# Fitting an antibody to an NgoFVII-type B3-like domain

A site made mostly of polar loops poses a chemical problem: its charged and hydrogen-bonding groups are already well served by water, so a binder must compensate for the water it displaces. This site combined such loops with hydrophobic side chains on nearby helices. It belonged to a bacterial protein containing a restriction endonuclease NgoFVII C-terminal B3-like DNA-binding domain, and the binder was an antibody Fv.

Target sequence: MAELTLLTANGRMHSTGGLNWGSNALNHTRPYDSYIPIHIGFIRANPGLIDRKPPVQRILYFHWDDGTVMEVLFEGDGPDGYPKQIASAHHKDILGKYLRNRLGLPLNRRIEMADLISYGRTTVTIERIDALNYNVDFSV

Starting design: VH: QVQLQQSGAELMKPGASVKISCKSTGYTFTNDVVEWIKQRPGHGLEWIGEIIPALNETNYNEKFKGKATFTADTSSNTAYMQLSSLTFEDSAVYYCARIEENDYDDDSYYWGQGTSVTVSS VL: DIVMTQSPSSLSASLGGRVTITCKASQDIHKLLGWYQHRPGKGPRLLIHYADSLQPGIPSRFSGGGSGRDYSFNISNLEPEDIATYYCLQEALGYTFGGGTKLEIK

Structure prediction before any mutation:
Amino acid sequence: MAELTLLTANGRMHSTGGLNWGSNALNHTRPYDSYIPIHIGFIRANPGLIDRKPPVQRILYFHWDDGTVMEVLFEGDGPDGYPKQIASAHHKDILGKYLRNRLGLPLNRRIEMADLISYGRTTVTIERIDALNYNVDFSV
Amino acid sequence: QVQLQQSGAELMKPGASVKISCKSTGYTFTNDVVEWIKQRPGHGLEWIGEIIPALNETNYNEKFKGKATFTADTSSNTAYMQLSSLTFEDSAVYYCARIEENDYDDDSYYWGQGTSVTVSS
Amino acid sequence: DIVMTQSPSSLSASLGGRVTITCKASQDIHKLLGWYQHRPGKGPRLLIHYADSLQPGIPSRFSGGGSGRDYSFNISNLEPEDIATYYCLQEALGYTFGGGTKLEIK
Repeated sequence: MAELTLLTANGRMHSTGGLNWGSNALNHTRPYDSYIPIHIGFIRANPGLIDRKPPVQRILYFHWDDGTVMEVLFEGDGPDGYPKQIASAHHKDILGKYLRNRLGLPLNRRIEMADLISYGRTTVTIERIDALNYNVDFSV
Repeated sequence: QVQLQQSGAELMKPGASVKISCKSTGYTFTNDVVEWIKQRPGHGLEWIGEIIPALNETNYNEKFKGKATFTADTSSNTAYMQLSSLTFEDSAVYYCARIEENDYDDDSYYWGQGTSVTVSS
Repeated sequence: DIVMTQSPSSLSASLGGRVTITCKASQDIHKLLGWYQHRPGKGPRLLIHYADSLQPGIPSRFSGGGSGRDYSFNISNLEPEDIATYYCLQEALGYTFGGGTKLEIK
């Protein structure tokens, strides 16, 4: 089990990335588009938890603590063939809407650090079940 | 190497306003946050607030609401802070920092050299 | 508002020595804390982010730790260029600096 941050590697709320990816229309995003970053430090600290990207992109499954099953992609180009972010498959705002609902927030506004602190955590707990499936806990 | 240049020292009278610039030269920021910090002699450092230039979004320390106003000109890669209704307590060195966000590695931090503002009658 | 209590306010130590500086937050800040060095005539310099992670290019003789409300910062093998004022900064709810610790080499 490992703690995967929702923040930048330096522990900051993203200005126009992460949970706020959809906040900047110049990124060619929809409102609520979001991703969870996969920092190089997380990959290094957790060998075998995140695979290198396969030749054909693969849908993976997040089994959330509230019983939600979400299709996700490990995407983006990190070093050594690793992905750099996790986004919901099919539509990137699925993850963003889901997390906003868990936080009790209105849609279409920026998420602030205070929202995560008030909720009680800035991370998710992630555990690999098998090649395609992960348990993910966002409970407090 | 310092990549941020702040405007020069200012000697001001009480009640005036001053505008401090923070210009990046040799590097263009596109997705950054600009932070402003006050260093008053004998009082350490205080965070004044920040601006996200791409969004024109600001966040002020409550203590500085109504005192500081942030703007940015992305075409000139310059951020500004205006201090209004100056008092002796506004005498300080003011720093800007620009933080370039990185999704994979650590964020990059760039600091200005500071701008001294002296308020005296 | 989160209050940061930094101790001590000043320190005197010998070259090659070791110093410890602490910061206590008024509430849990979830390791959202940085350590800054401020030398006269220069801008502040971030040394450590997220309580214990060194910035790129910062020597390993600087270290940090802690969680919850209680955080520490250490400099080992002190060098003359370490003469500065050191600050913690909480980043959980707004931004609050500690009062600072002025380090002198005797």

All structures and effects of substitutions were computed by a predictive model rather than measured. HC and LC mark the binder's heavy and light chains, and residues without either label belong to the target. Numbering runs sequentially along each chain.

Initially, HC E35 and HC E50 formed salt bridges with target R12, HC CDR3 touched residues from T8 to K84, and LC loops met the helix bearing I117. Each candidate was made from, and compared with, the best design so far, called the baseline.

## 1. LC H30→V

LC H30→V greatly reduced predicted binding. The CDR1 histidine had rested against target I117, but with valine the model could not place the antibody confidently. A short, branched side chain may have lacked the reach or polarity suited to this position. Histidine stayed.

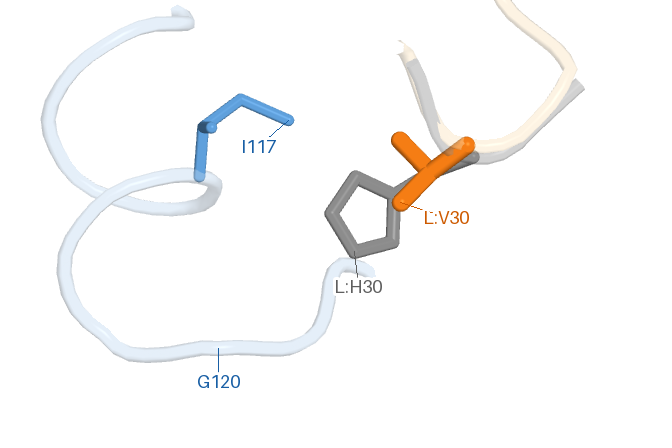
LC H30→V near target I117 and G120, with the old side chain gray, the new one orange and target residues blue. The close-ups each come from a single predicted structure, whose polar contacts are dashed; some don't hold up in repeat predictions, and the text doesn't count them.

## 2. HC I99→V and LC Y50→F

Combining HC I99→V with LC Y50→F gave a much poorer predicted binder. HC I99 in CDR3 had lain against R12, while LC Y50 in CDR2 had only grazed N10 and G11. No reliable arrangement emerged after the removal of one carbon and one hydroxyl. Their effects could not be separated, and both substitutions were dropped.

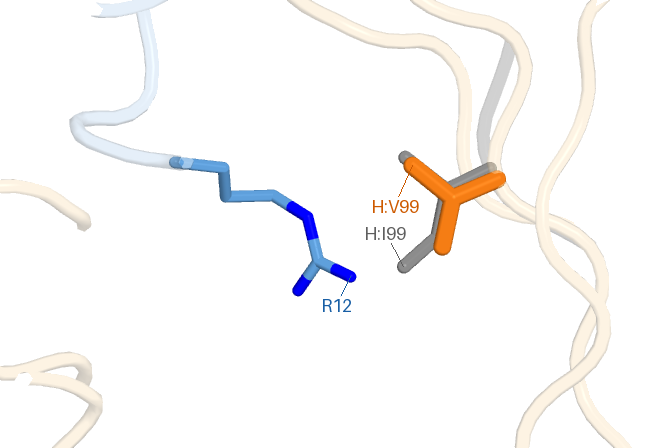
HC I99→V beside target R12.

## 3. LC E91→I

With LC E91→I, predicted binding was essentially unchanged. The CDR3 glutamate had made only glancing contacts, whereas isoleucine leaned on R12. That arginine exchanged its salt bridges to HC E35 and HC E50 for others to HC E101 and HC D107, so gains and losses may have cancelled. The baseline kept glutamate.

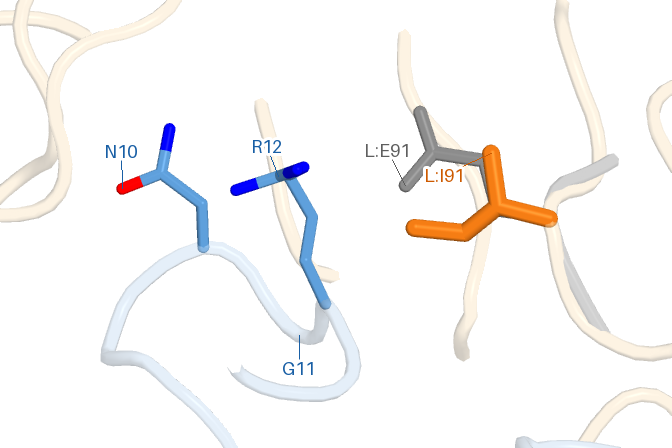
LC E91→I with target N10, G11 and R12.

## 4. HC L55→S

Predicted affinity decreased sharply with HC L55→S. This CDR2 leucine had fitted against T16, S23, N24 and R110, and serine left the binding geometry uncertain. Even polar residues offer carbon surfaces, which the small serine probably could not cover. Leucine was retained.

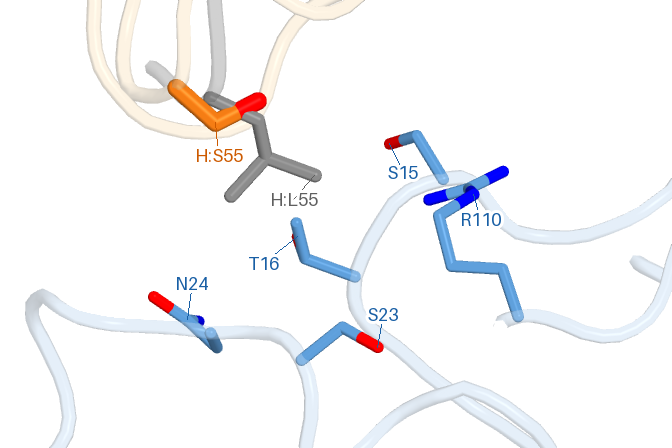
HC L55→S among target S15, T16, S23, N24 and R110.

## 5. HC D106→P

HC D106→P improved predicted binding and entered the baseline. Old and new CDR3 residues alike only brushed A9 and N10, and LC H49 lost a hydrogen bond to N10, so the contacts did not explain the gain. Proline may have restrained the loop usefully or relieved repulsion within a run of aspartates.

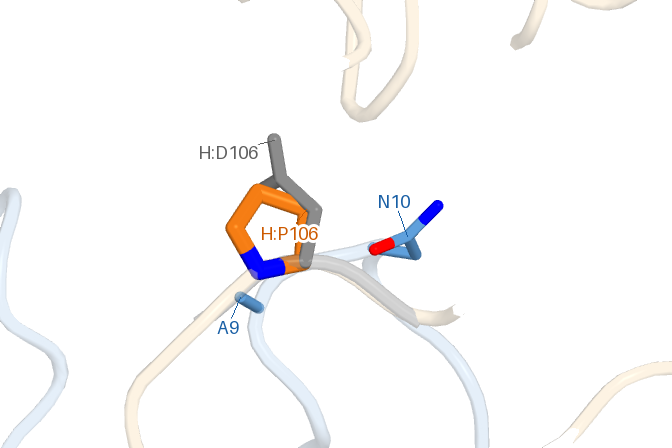
HC D106→P near target A9 and N10.

## 6. LC Y95→E

LC Y95→E was predicted to stabilize the complex and was carried forward. In CDR3, tyrosine's hydrogen bond to R12 became a salt bridge, and LC E91 also formed one with R12. Arginine's positively charged guanidinium group can engage several carboxylates, which plausibly made glutamate the better partner here.

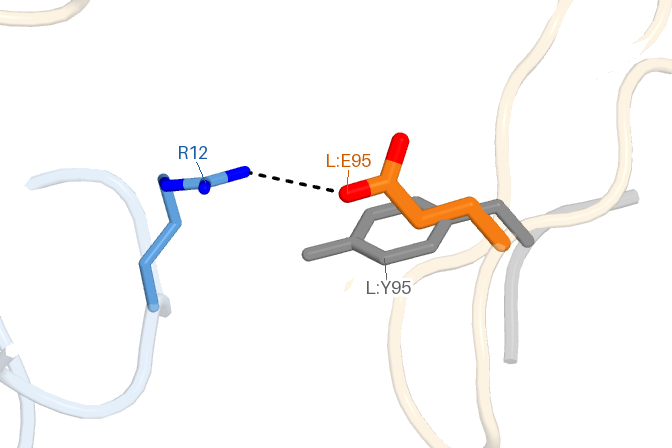
LC Y95→E beside target R12.

## 7. LC E91→D

The LC E91→D candidate was a far poorer predicted binder and was discarded. Glutamate's salt bridge to R12 gave way to faint contacts with G11, R12 and M113. Because uncharged isoleucine had been tolerated in an earlier baseline, the problem may have been keeping a charge at the interface on a side chain too short to pair it.

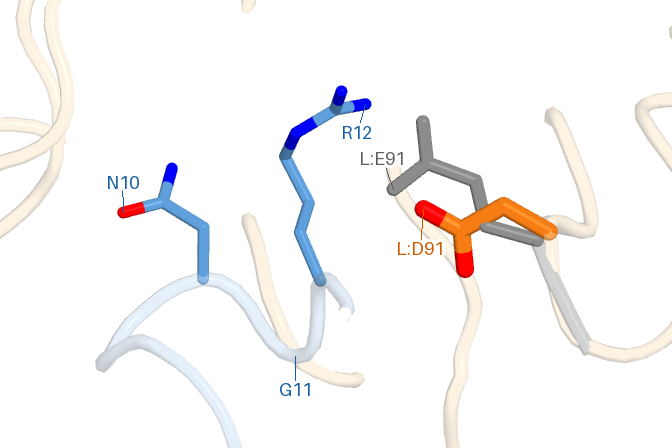
LC E91→D with target N10, G11 and R12.

## 8. HC Y104→F

HC Y104→F left predicted affinity about the same. Phenylalanine preserved this CDR3 position's backbone hydrogen bond with I40 and its contacts with I40, I43, G78, P79 and K84. The hydroxyl therefore appeared dispensable, although tyrosine remained in the baseline.

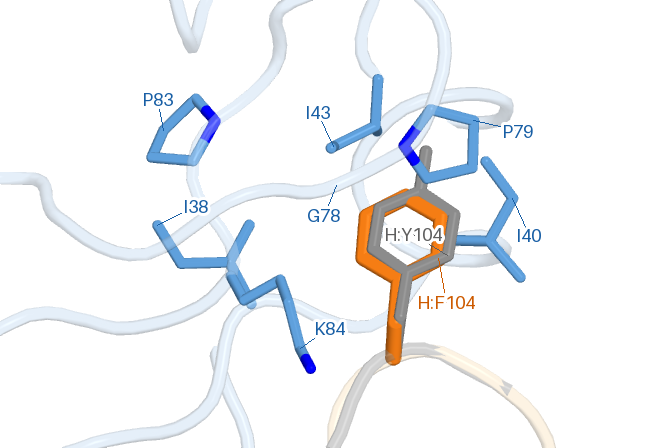
HC Y104→F amid target residues including I40, I43, G78, P79 and K84.

## 9. HC D32→W and HC L55→R

Together, HC D32→W and HC L55→R were predicted to destabilize the complex severely. The CDR1 aspartate had skimmed S15, while tryptophan found no consistent partner. Arginine met S23 in place of leucine's contacts with T16, N24 and R110. The antibody shifted, and HC Y104 lost its packing against I40 and I43. Tryptophan's bulk or repulsion between the new arginine and R110 could have contributed. Neither substitution was kept.

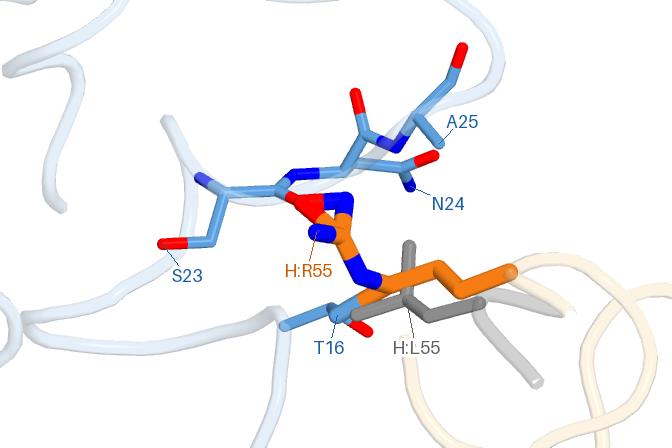
HC L55→R near target T16, S23, N24 and A25, with the old binder superimposed on the new pose.

## 10. HC P106→D

The reversion HC P106→D reduced predicted binding, so proline stayed. Both residues again made only marginal contact with A9 and N10. The preference for proline thus persisted with LC E95 present, perhaps through loop shape or local charge.

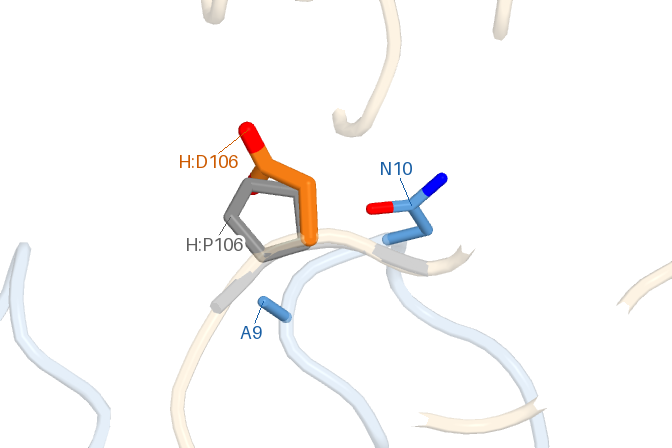
HC P106→D near target A9 and N10.

## 11. HC D103→F

HC D103→F caused a large decrease in predicted affinity and was rejected. The CDR3 aspartate had hydrogen-bonded to Y35, touched K84 and bonded through its backbone to H39. With phenylalanine, no dependable complex was modelled. The ring could not replace the side-chain hydrogen bond and may have crowded this polar spot.

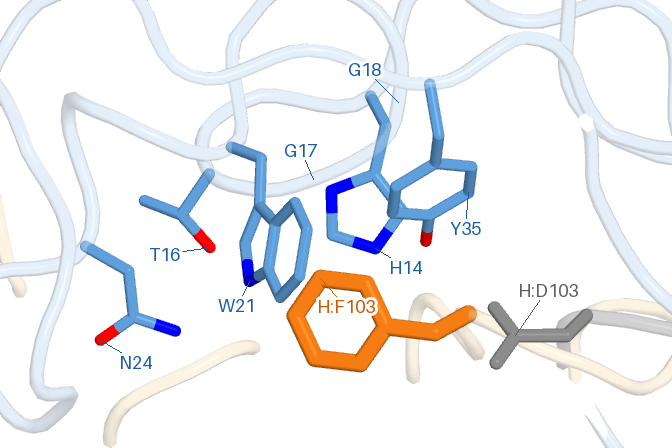
HC D103→F among target residues including H14, T16, W21, N24 and Y35.

## 12. LC L93→H

A poorer predicted binder resulted from LC L93→H. The CDR3 leucine had covered A114 and I117, whereas histidine scarcely reached I117. This hydrophobic helix face probably suited an aliphatic side chain better than a polar ring, and leucine remained.

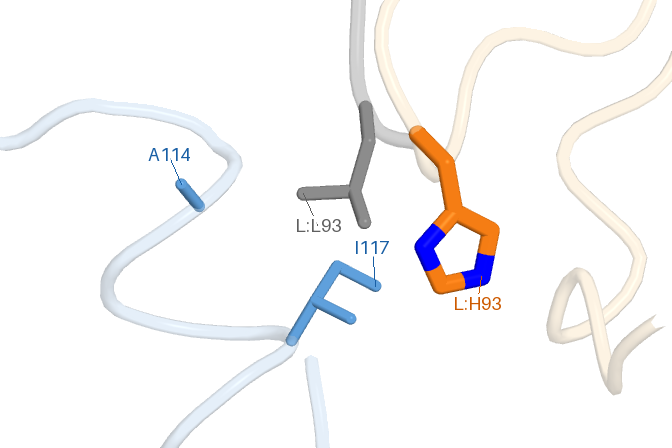
LC L93→H beside target A114 and I117.

## 13. HC Y109→L and LC Y50→V

Predicted binding held roughly steady with HC Y109→L and LC Y50→V. In HC CDR3, light contact with N10 and R12 narrowed to N10 alone. The LC valine settled against N10, where tyrosine had only skirted the surface. Neither ring seemed essential, though opposing effects could have balanced. The baseline did not change.

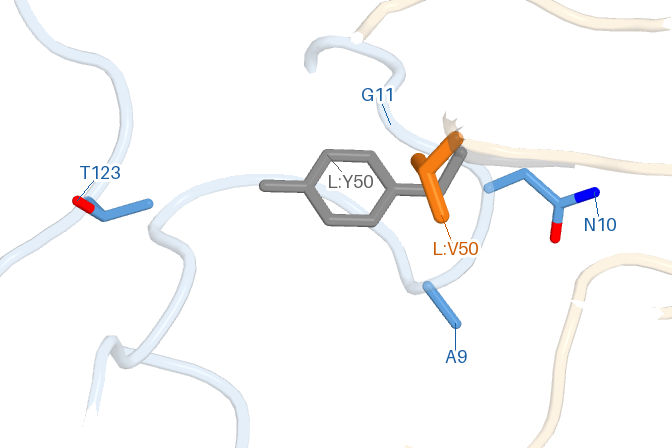
LC Y50→V with target A9, N10, G11 and T123.

## 14. HC N31→R and LC E91→I

With HC N31→R and LC E91→I, predicted affinity increased, and both joined the baseline. In HC CDR1, a hydrogen bond to T16 gave way to loose contacts with H14 through G17 and Y35. LC I91 replaced a salt bridge to R12 with close contact against G11 and R12. Elsewhere, HC Y109 gained a hydrogen bond to R12, HC E50 lost its salt bridge, and HC Y104 lost contact with I43.

With LC E95 supplying a carboxylate, nonpolar contact around R12 may have been worth more than another acid. However, neither substitution was tested alone in this baseline, so the credit belonged to the pair.

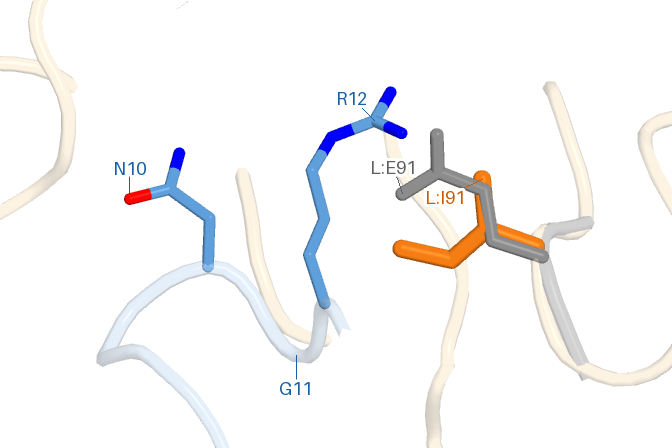
LC E91→I beside target N10, G11 and R12.

## 15. HC D107→E and LC L93→F

HC D107→E with LC L93→F strongly reduced predicted binding, and both were dropped. The HC CDR3 glutamate preserved aspartate's contacts with T8 and N10 and added hydrogen bonds to N10, while LC H49 gained bonds to A9 and N10. Phenylalanine kept I117 but lost A114, LC A92 parted from I117, and LC L32 left L7. Lost hydrophobic contact may have outweighed the new bonds, though neither substitution could be blamed alone.

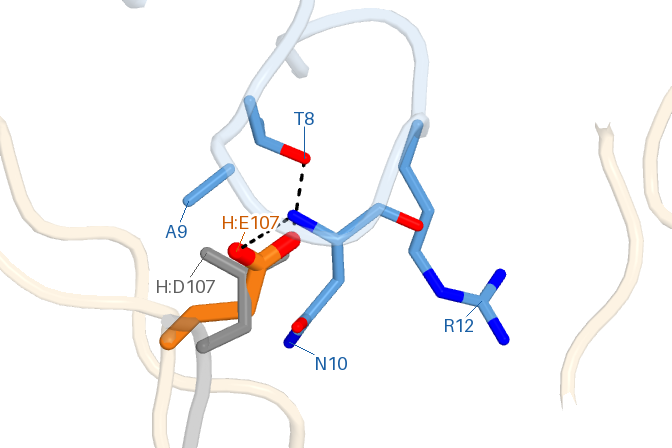
HC D107→E with target T8, A9, N10 and R12.

## 16. LC H30→R

LC H30→R made no appreciable difference to predicted affinity and was not adopted. Arginine exchanged histidine's contact with I117 for contact with G120 and a hydrogen bond to its backbone. LC L32 lost L7 and LC A92 lost I117, possibly offsetting that bond.

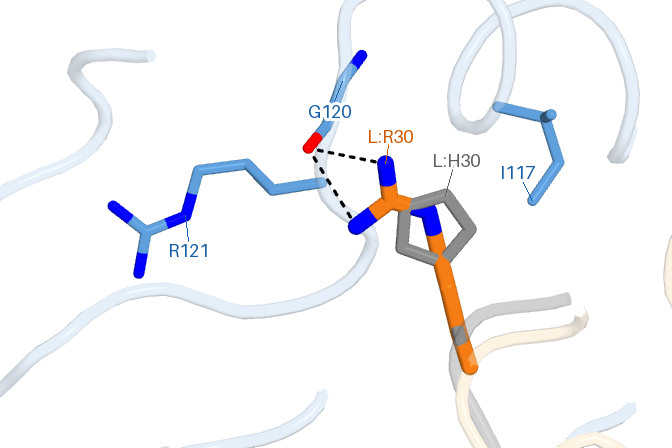
LC H30→R near target I117, G120 and R121.

## The resulting design

Candidate 14 was the best overall and a far better predicted binder than the start. It carried HC N31→R, HC D106→P, LC E91→I and LC Y95→E, and its interface was modelled with confidence.

Final design: VH: QVQLQQSGAELMKPGASVKISCKSTGYTFTRDVVEWIKQRPGHGLEWIGEIIPALNETNYNEKFKGKATFTADTSSNTAYMQLSSLTFEDSAVYYCARIEENDYDPDSYYWGQGTSVTVSS VL: DIVMTQSPSSLSASLGGRVTITCKASQDIHKLLGWYQHRPGKGPRLLIHYADSLQPGIPSRFSGGGSGRDYSFNISNLEPEDIATYYCLQIALGETFGGGTKLEIK

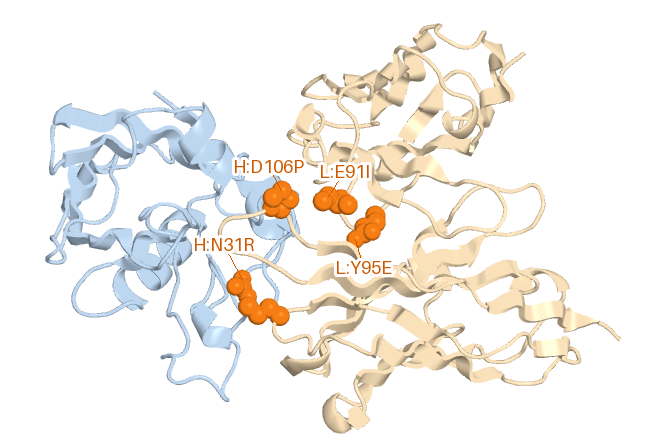
The whole final complex, with the target pale blue, the binder pale orange and side chains that differ from the start as orange spheres.

## What this target wants from a binder

The predictions favored a mixed setting for target R12: carboxylates from HC E35 and LC E95, aliphatic contact from HC I99 and LC I91, and a hydrogen bond from HC Y109.

Along HC CDR3, the favored design placed HC E101 against H14 and S15, HC D103 against Y35, and HC D107 against T8 and N10, each an acidic hydrogen-bond partner. Either tyrosine or phenylalanine served at HC position 104, and proline was preferred to aspartate at HC position 106. Leucine was favored at HC position 55, against T16 and R110, and at LC position 93, against A114 and I117. LC position 30 accepted histidine or arginine.

The predictions disfavored shortened side chains in LC H30→V, HC L55→S and LC E91→D, an aromatic ring in place of HC D103, and histidine in place of LC L93. They also argued against trading snug contact with the I117 helix for extra hydrogen bonds.